# Editing a nanobody against a bacterial SDR family oxidoreductase

The target is a bacterial SDR family NAD(P)-dependent oxidoreductase.

Target sequence: MTSKKDLDGALAWIDLTGKVAHVTGGAKGIGKGIATALAMAGARVMVSDINLEGAQAVAAEIGGAAMALDVTDRAAVDEAMTQTAEELGSLDILVNNAGVYIGYGGPVEQITDDMWKTL

Starting nanobody, numbered sequentially along the chain: QVQLVESGGGSVQAGGSLRLSCAASGSTLDNSNVGWFRQAPGKEREGVAALRTGTGFLYYADSVKGRFTVSLDNAKNTVYLQMNSLKPEDTALYYCAASSTPRGALRRPENYDYWGQGTQVTVSA

Every structure and effect described here is a prediction, and none comes from measurement.

## Gly104 to Ala, Ala105 to Pro, Leu106 to Gly

These edits to the binder's CDR3 loop bring a large predicted loss. In the starting design, the backbones of Gly104 and Leu106 hydrogen-bond to Glu86 and Glu87 on a target helix, while Ala105 only grazes them. The variant cannot be placed reliably on the target. Proline restricts the backbone and moving a glycine shifts its flexibility, so the loop may lose the shape those bonds require.

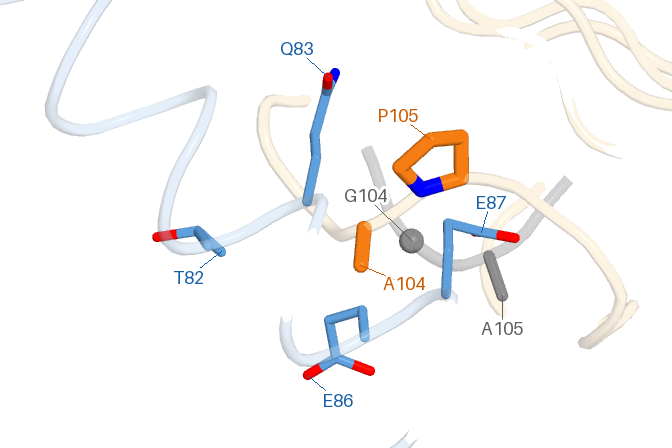
Gly104 to Ala and Ala105 to Pro near target Thr82, Gln83, Glu86 and Glu87, with old side chains gray, new ones orange and target residues blue. These views use one predicted model apiece and draw its polar contacts as dashes; only those that persist from model to model count as bonds in the text.

## Thr55 to Asn, Leu58 to Ile, Pro102 to Arg

Computed binding goes up sharply, and this variant becomes the parent sequence for further edits. In CDR2, Asn55 keeps threonine's hydrogen bonds, one to target Gln83 and one between its backbone and that of Ala68. It also packs against target Met67 and Ala68. Ile58 gives up leucine's faint contact with target Gln56.

In CDR3, Pro102 only brushes target Glu79, whereas Arg102 lies against it and forms a salt bridge. Binder Arg52 and Arg103 gain salt bridges to Glu87 and Glu86, respectively, although binder Phe57 stops packing against Gln83. Closer packing and positive charge facing an acidic helix plausibly both help, but no edit can be credited alone.

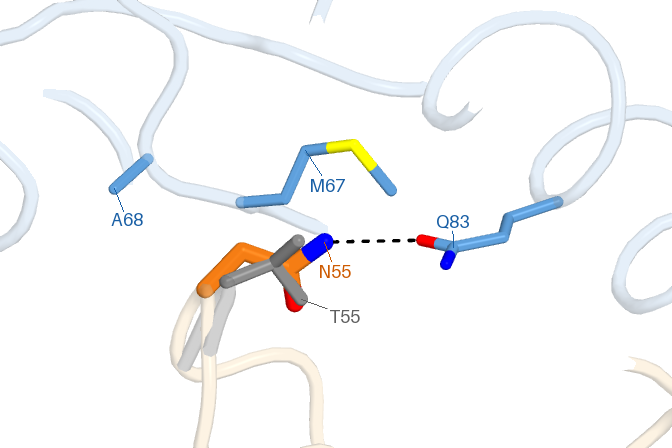
Thr55 to Asn beside target Met67, Ala68 and Gln83.

## Arg52 to Tyr, Thr101 to Ile, Arg108 to Asp

This variant is predicted to bind more tightly and becomes the parent sequence. In CDR2, Arg52 packs against target Gln83 and Glu87 and forms salt bridges with Glu86 and Glu87, yet its replacement merely skims Gln83. CDR3 positions 101 and 108 make no lasting target contact before or after.

Binder Arg102 now also packs against Gln83 and pairs with Glu86, while binder Arg103 loses its bridge to Glu86. Removing a nearby arginine may let Arg102 settle in, though the contacts do not fully explain the gain.

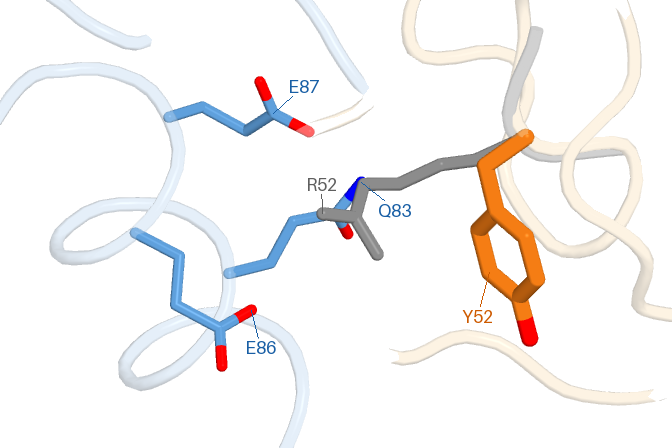
Arg52 to Tyr near target Gln83, Glu86 and Glu87.

## Asn55 to Ser, Ile58 to Ser, Leu106 to His

The combination is expected to reduce affinity greatly, so the parent sequence stays. No dependable binding pose emerges. Serine may be too short to reproduce Asn55's contacts with target Met67, Ala68 and Gln83. Ile58 has only a faint contact with target Gln56 to lose, but Leu106 both hydrogen-bonds to and packs against Glu87.

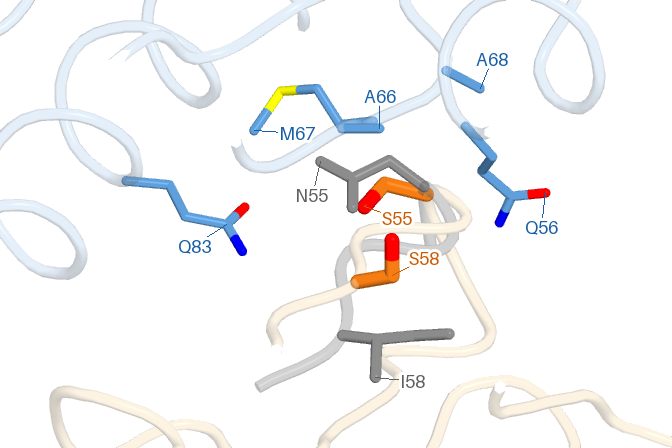
Asn55 to Ser and Ile58 to Ser with target Gln56, Ala66, Met67, Ala68 and Gln83.

## Asn55 to Trp, Gly56 to Leu, Leu106 to His

Computed binding goes down steeply, and the variant's position on the target is uncertain. Asn55 sits backbone to backbone with a target strand, and neighboring Gly56 lightly touches target Leu52, Gln56 and Ala66. Two bulky side chains could crowd this close approach, although His106 may also contribute.

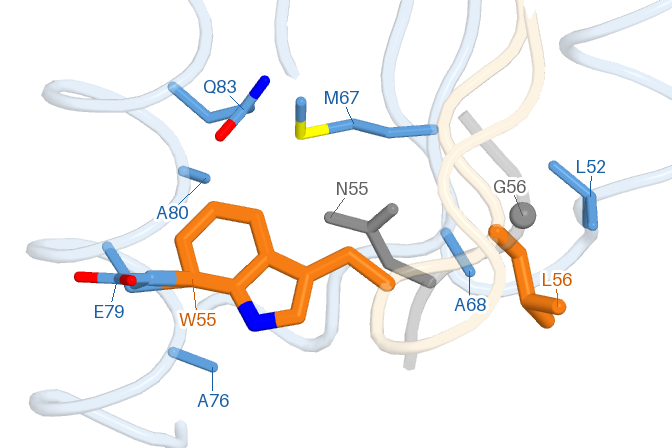
Asn55 to Trp and Gly56 to Leu among target residues including Leu52, Met67, Ala68 and Gln83.

## Asp30 to Ser, Ser32 to Arg, Phe57 to Tyr

The result is a predicted gain, and all three edits enter the parent sequence. In CDR2, Tyr57 preserves phenylalanine's packing against target Met46, Ala65 and Glu87 and adds a hydrogen bond to Glu87. An aromatic ring with a hydroxyl suits this meeting of nonpolar strand residues and an acidic helix.

Positions 30 and 32, in CDR1, have no persistent target contact in either form. Their edits do make the binder more positive, so the new bond may not be the whole explanation.

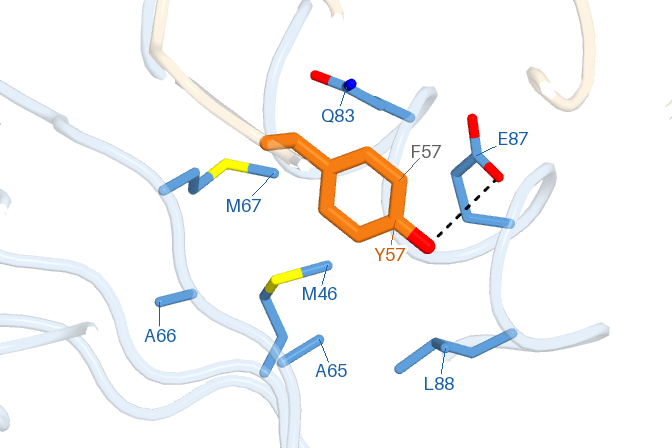
Phe57 to Tyr among target residues including Met46, Ala65, Gln83 and Glu87.

## Tyr52 to Arg, Gly104 to Lys, Leu106 to His

These edits are predicted to be strongly deleterious. Arg52 packs against target Gln83 but regains none of its earlier salt bridges. Lys104 loses glycine's backbone bond to Glu86, and His106 keeps the packing against Glu87 without the backbone bond. Binder Arg102 also loses both salt bridges and its packing against Gln83. Extra positive charge apparently cannot make up for a displaced CDR3.

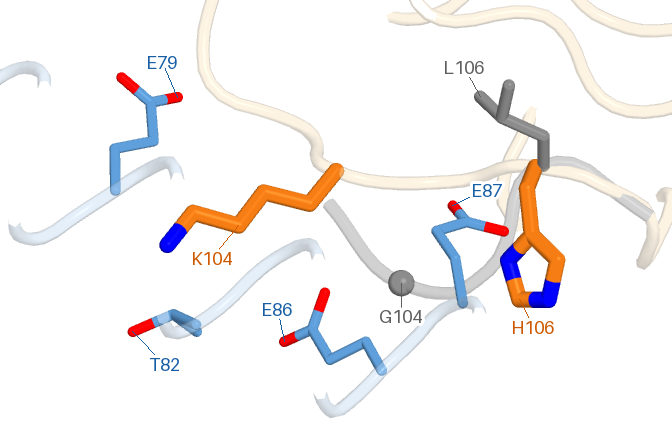
Gly104 to Lys and Leu106 to His near target Glu79, Thr82, Glu86 and Glu87, with the old binder laid onto the new pose.

## Tyr57 to Met, Ile58 to Glu, Arg102 to Glu

The variant is predicted to bind far more weakly, with no trustworthy pose. Met57 lacks the ring that lies against target Met46 and Ala65 and the hydroxyl available to Glu87. Glu102 would likely repel target Glu79 and Glu86, arginine's partners, and Glu58 adds more negative charge.

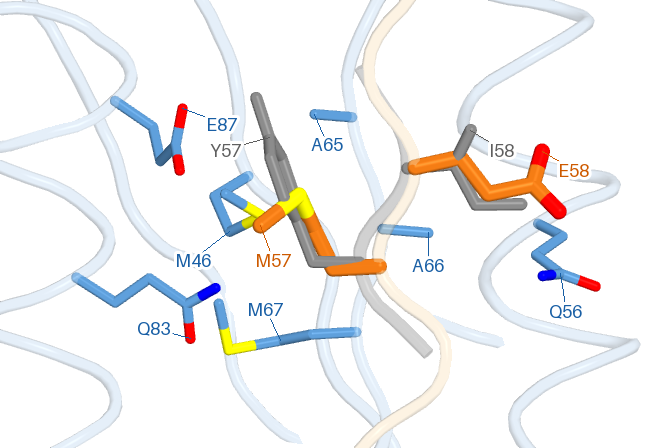
Tyr57 to Met and Ile58 to Glu, laid onto the parent pose near target Met46, Gln56, Ala65 and Glu87.

## Asn55 to Ile, Arg102 to Ser, Ala105 to Asp

A large predicted loss follows, and the complex is too uncertain to read. Ile55 has no polar side chain for target Gln83, and Ser102 cannot form salt bridges. Ala105 packs against target Glu87 in the parent sequence, so aspartate there probably brings like charges together.

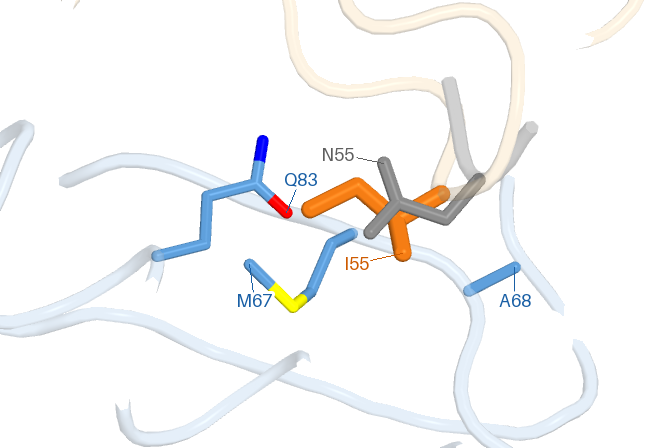
Asn55 to Ile, laid onto the parent pose beside target Met67, Ala68 and Gln83.

## Asn55 to Tyr, Gly104 to Tyr, Ala105 to Arg

This set is expected to reduce affinity severely and yields no convincing pose. All three positions lie close against the target: Asn55 at Ala68, Gly104 at Glu86 and Ala105 at Glu87. Arginine's charge suits the glutamates in principle, but three larger side chains may not fit.

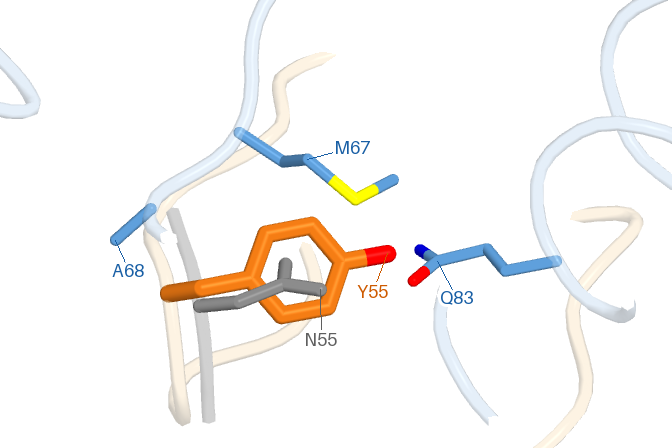
Asn55 to Tyr, laid onto the parent pose beside target Met67, Ala68 and Gln83.

## Asn55 to Val, Gly104 to Thr, Ala105 to Asn

Computed binding falls a long way, and the binder's placement is unresolved. Valine resembles the original Thr55 in shape but cannot offer a hydroxyl to target Gln83. Branched Thr104 may disfavor the backbone shape that reaches Glu86, while Asn105 needs more room than alanine beside Glu87.

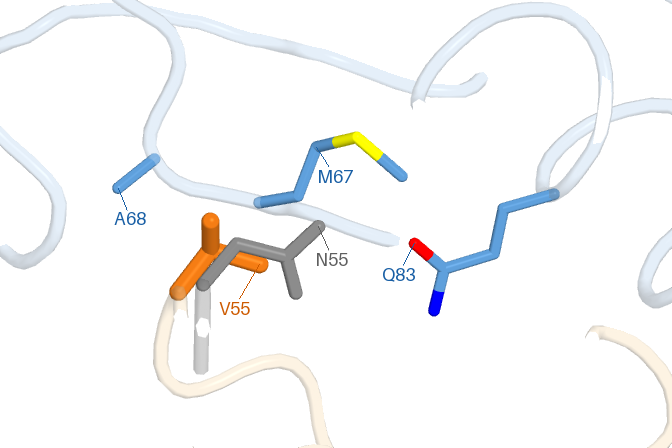
Asn55 to Val, laid onto the parent pose beside target Met67, Ala68 and Gln83.

## Tyr52 to Asn, Gly104 to Ile, Leu106 to Ala

Much weaker binding is predicted. Asn52, like tyrosine, only grazes target Gln83. Ile104 trades the backbone bond to Glu86 for packing against Thr82 and Gln83, and Ala106 keeps its backbone bond to Glu87 but no longer packs there.

Binder Arg107 gains packing against Glu87, but Asn55 loses its packing against Ala68, as does Arg102 against Glu79 and Gln83. The new contacts seem to come at the cost of fit elsewhere.

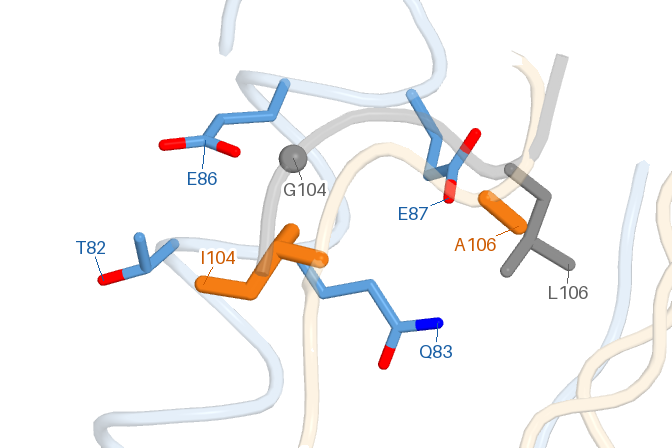
Gly104 to Ile and Leu106 to Ala near target Thr82, Gln83, Glu86 and Glu87.

## Tyr52 to Ile, Arg102 to Asn, Arg107 to Asp

The edits are predicted to be highly deleterious, leaving no credible pose. Tyr52 has little contact to lose, but the arginines engage three target glutamates. Arg102 pairs with Glu79 and Glu86, while Arg107 forms a salt bridge with Glu87 and hydrogen-bonds to its backbone. Neutral Asn102 and acidic Asp107 probably undo this charge match.

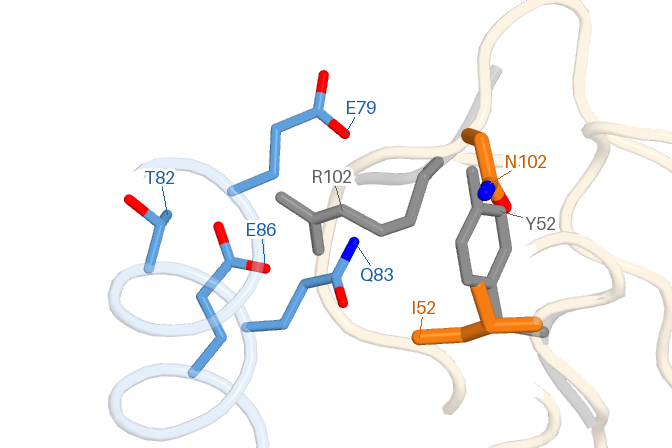
Arg102 to Asn and Tyr52 to Ile near target Glu79, Thr82, Gln83 and Glu86.

## Tyr52 to Trp, Tyr57 to Trp, Arg107 to Pro

Here the predicted loss is large, and the binding arrangement is unclear. Trp57 remains aromatic but may be too broad for the site by target Met46 and Ala65, and Trp52 adds bulk near Gln83. Pro107 removes the charge that pairs with Glu87 and could bend CDR3.

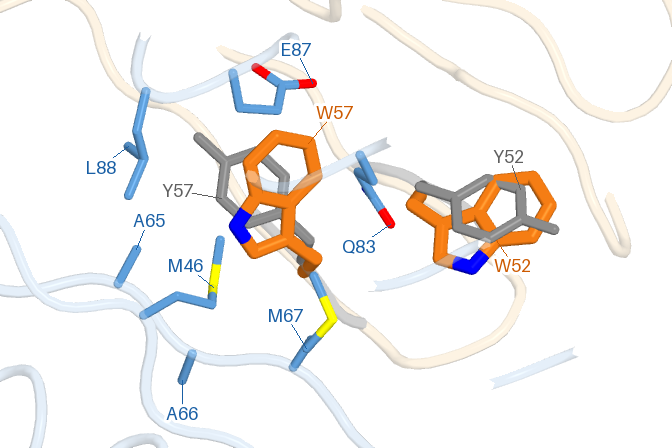
Tyr57 to Trp and Tyr52 to Trp, laid onto the parent pose near target Met46, Ala65, Gln83 and Glu87.

## Tyr52 to Phe, Gly104 to Ser, Ala105 to Gln

Computed binding drops heavily. Phe52 retains the faint contact with target Gln83. Gln105 exchanges alanine's packing against Glu87 for packing against Glu86 and a hydrogen bond to its backbone. However, Ser104 loses the backbone bond to Glu86, binder Arg107 loses both bonds to Glu87, and Arg102 stops packing against Glu79. Even a small side chain at 104 may shift the loop, though Gln105 could equally be responsible.

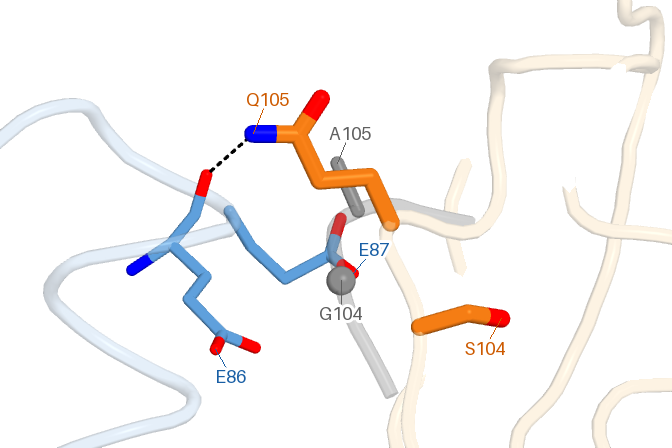
Ala105 to Gln and Gly104 to Ser beside target Glu86 and Glu87.

## Ile58 to Val, Arg102 to Gln, Leu106 to Glu

This variant is expected to have much lower affinity and has no well-defined pose. Val58 is a mild change at the interface's edge. The likelier causes are Gln102, which lacks the charge to pair with target Glu79 and Glu86, and Glu106, which sets an acid against Glu87.

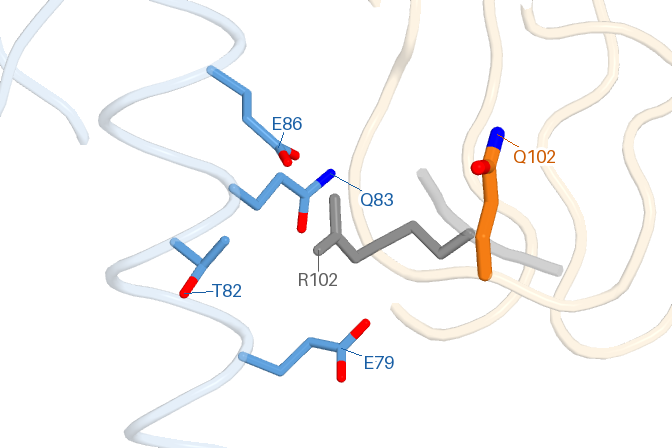
Arg102 to Gln, laid onto the parent pose near target Glu79, Thr82, Gln83 and Glu86.

## Arg102 to Met, Ala105 to Leu, Leu106 to Ile

These substitutions carry a large predicted loss, and the binder cannot be positioned with confidence. Methionine could mimic arginine's packing against target Glu79 and Gln83, but not its salt bridges. Larger Leu105 and differently branched Ile106 may also upset the fit around Glu87.

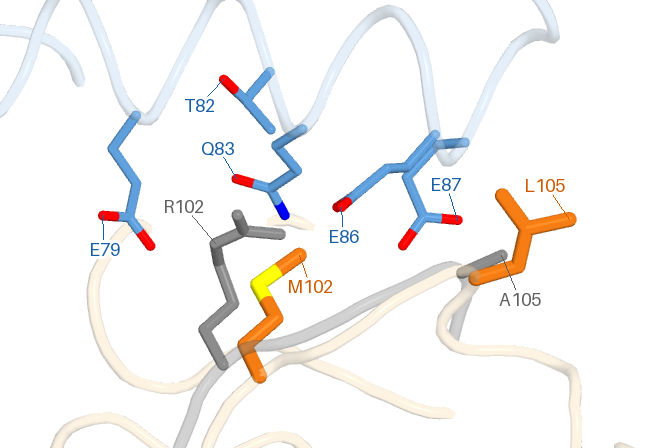
Arg102 to Met and Ala105 to Leu, laid onto the parent pose near target Glu79, Gln83, Glu86 and Glu87.

## Asn55 to Gln, Tyr57 to Phe, Ile58 to Val

The variant is predicted to bind much more weakly, without a reliable pose. Phe57 gives up the hydroxyl that can bond to target Glu87, but it supports binding poses in earlier designs, and Ile58 scarcely contacts the target. Glutamine's extra length beside target Met67, Ala68 and Gln83 is therefore a suspect, though an unproven one.

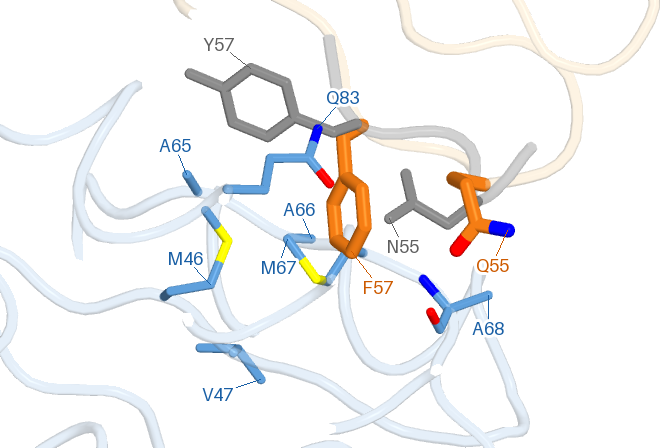
Tyr57 to Phe and Asn55 to Gln, laid onto the parent pose near target Met46, Ala65, Met67, Ala68 and Gln83.

## The resulting design

The best design is the parent sequence formed by adding Asp30 to Ser, Ser32 to Arg and Phe57 to Tyr. It also carries Arg52 to Tyr, Thr55 to Asn, Leu58 to Ile, Thr101 to Ile, Pro102 to Arg and Arg108 to Asp. It is predicted to bind far more tightly than the starting nanobody, and its interface is modelled with confidence.

Its sequence is: QVQLVESGGGSVQAGGSLRLSCAASGSTLSNRNVGWFRQAPGKEREGVAALYTGNGYIYYADSVKGRFTVSLDNAKNTVYLQMNSLKPEDTALYYCAASSIRRGALRDPENYDYWGQGTQVTVSA

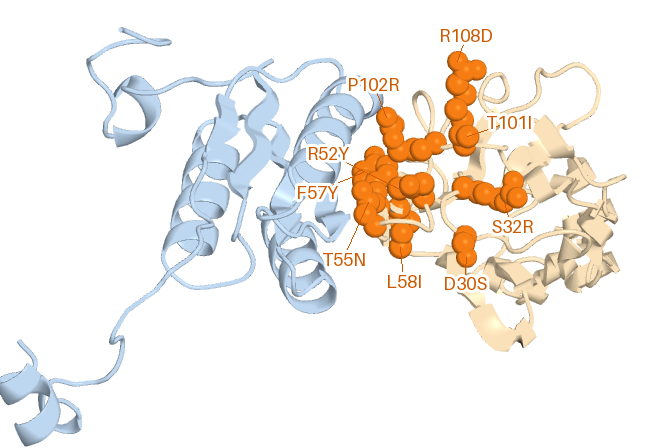
The whole complex, with the target pale blue, the binder pale orange and side chains that differ from the start as orange spheres.

## What this target wants from a binder

Because the edits come in groups, preferences at single positions are inferences. In CDR2, the predictions favor a compact polar residue at 55, especially asparagine, which bonds to target Ala68 and Gln83 and packs against Met67. At 57 they favor tyrosine, which lies against target Met46 and Ala65 and bonds to Glu87.

In CDR3, they favor arginine at 102 for target Glu79 and Glu86, and at 107 for Glu87. Between these, they favor keeping Gly104, small Ala105 and nonpolar Leu106, which bring the loop's backbone against Glu86 and Glu87.

The predictions argue against bulky or nonpolar residues at 55, losing either arginine, placing acids opposite the target's glutamates, and replacing any of residues 104 to 106. Positive charge appears useful where it reaches the acidic helix without disturbing the loop's fit.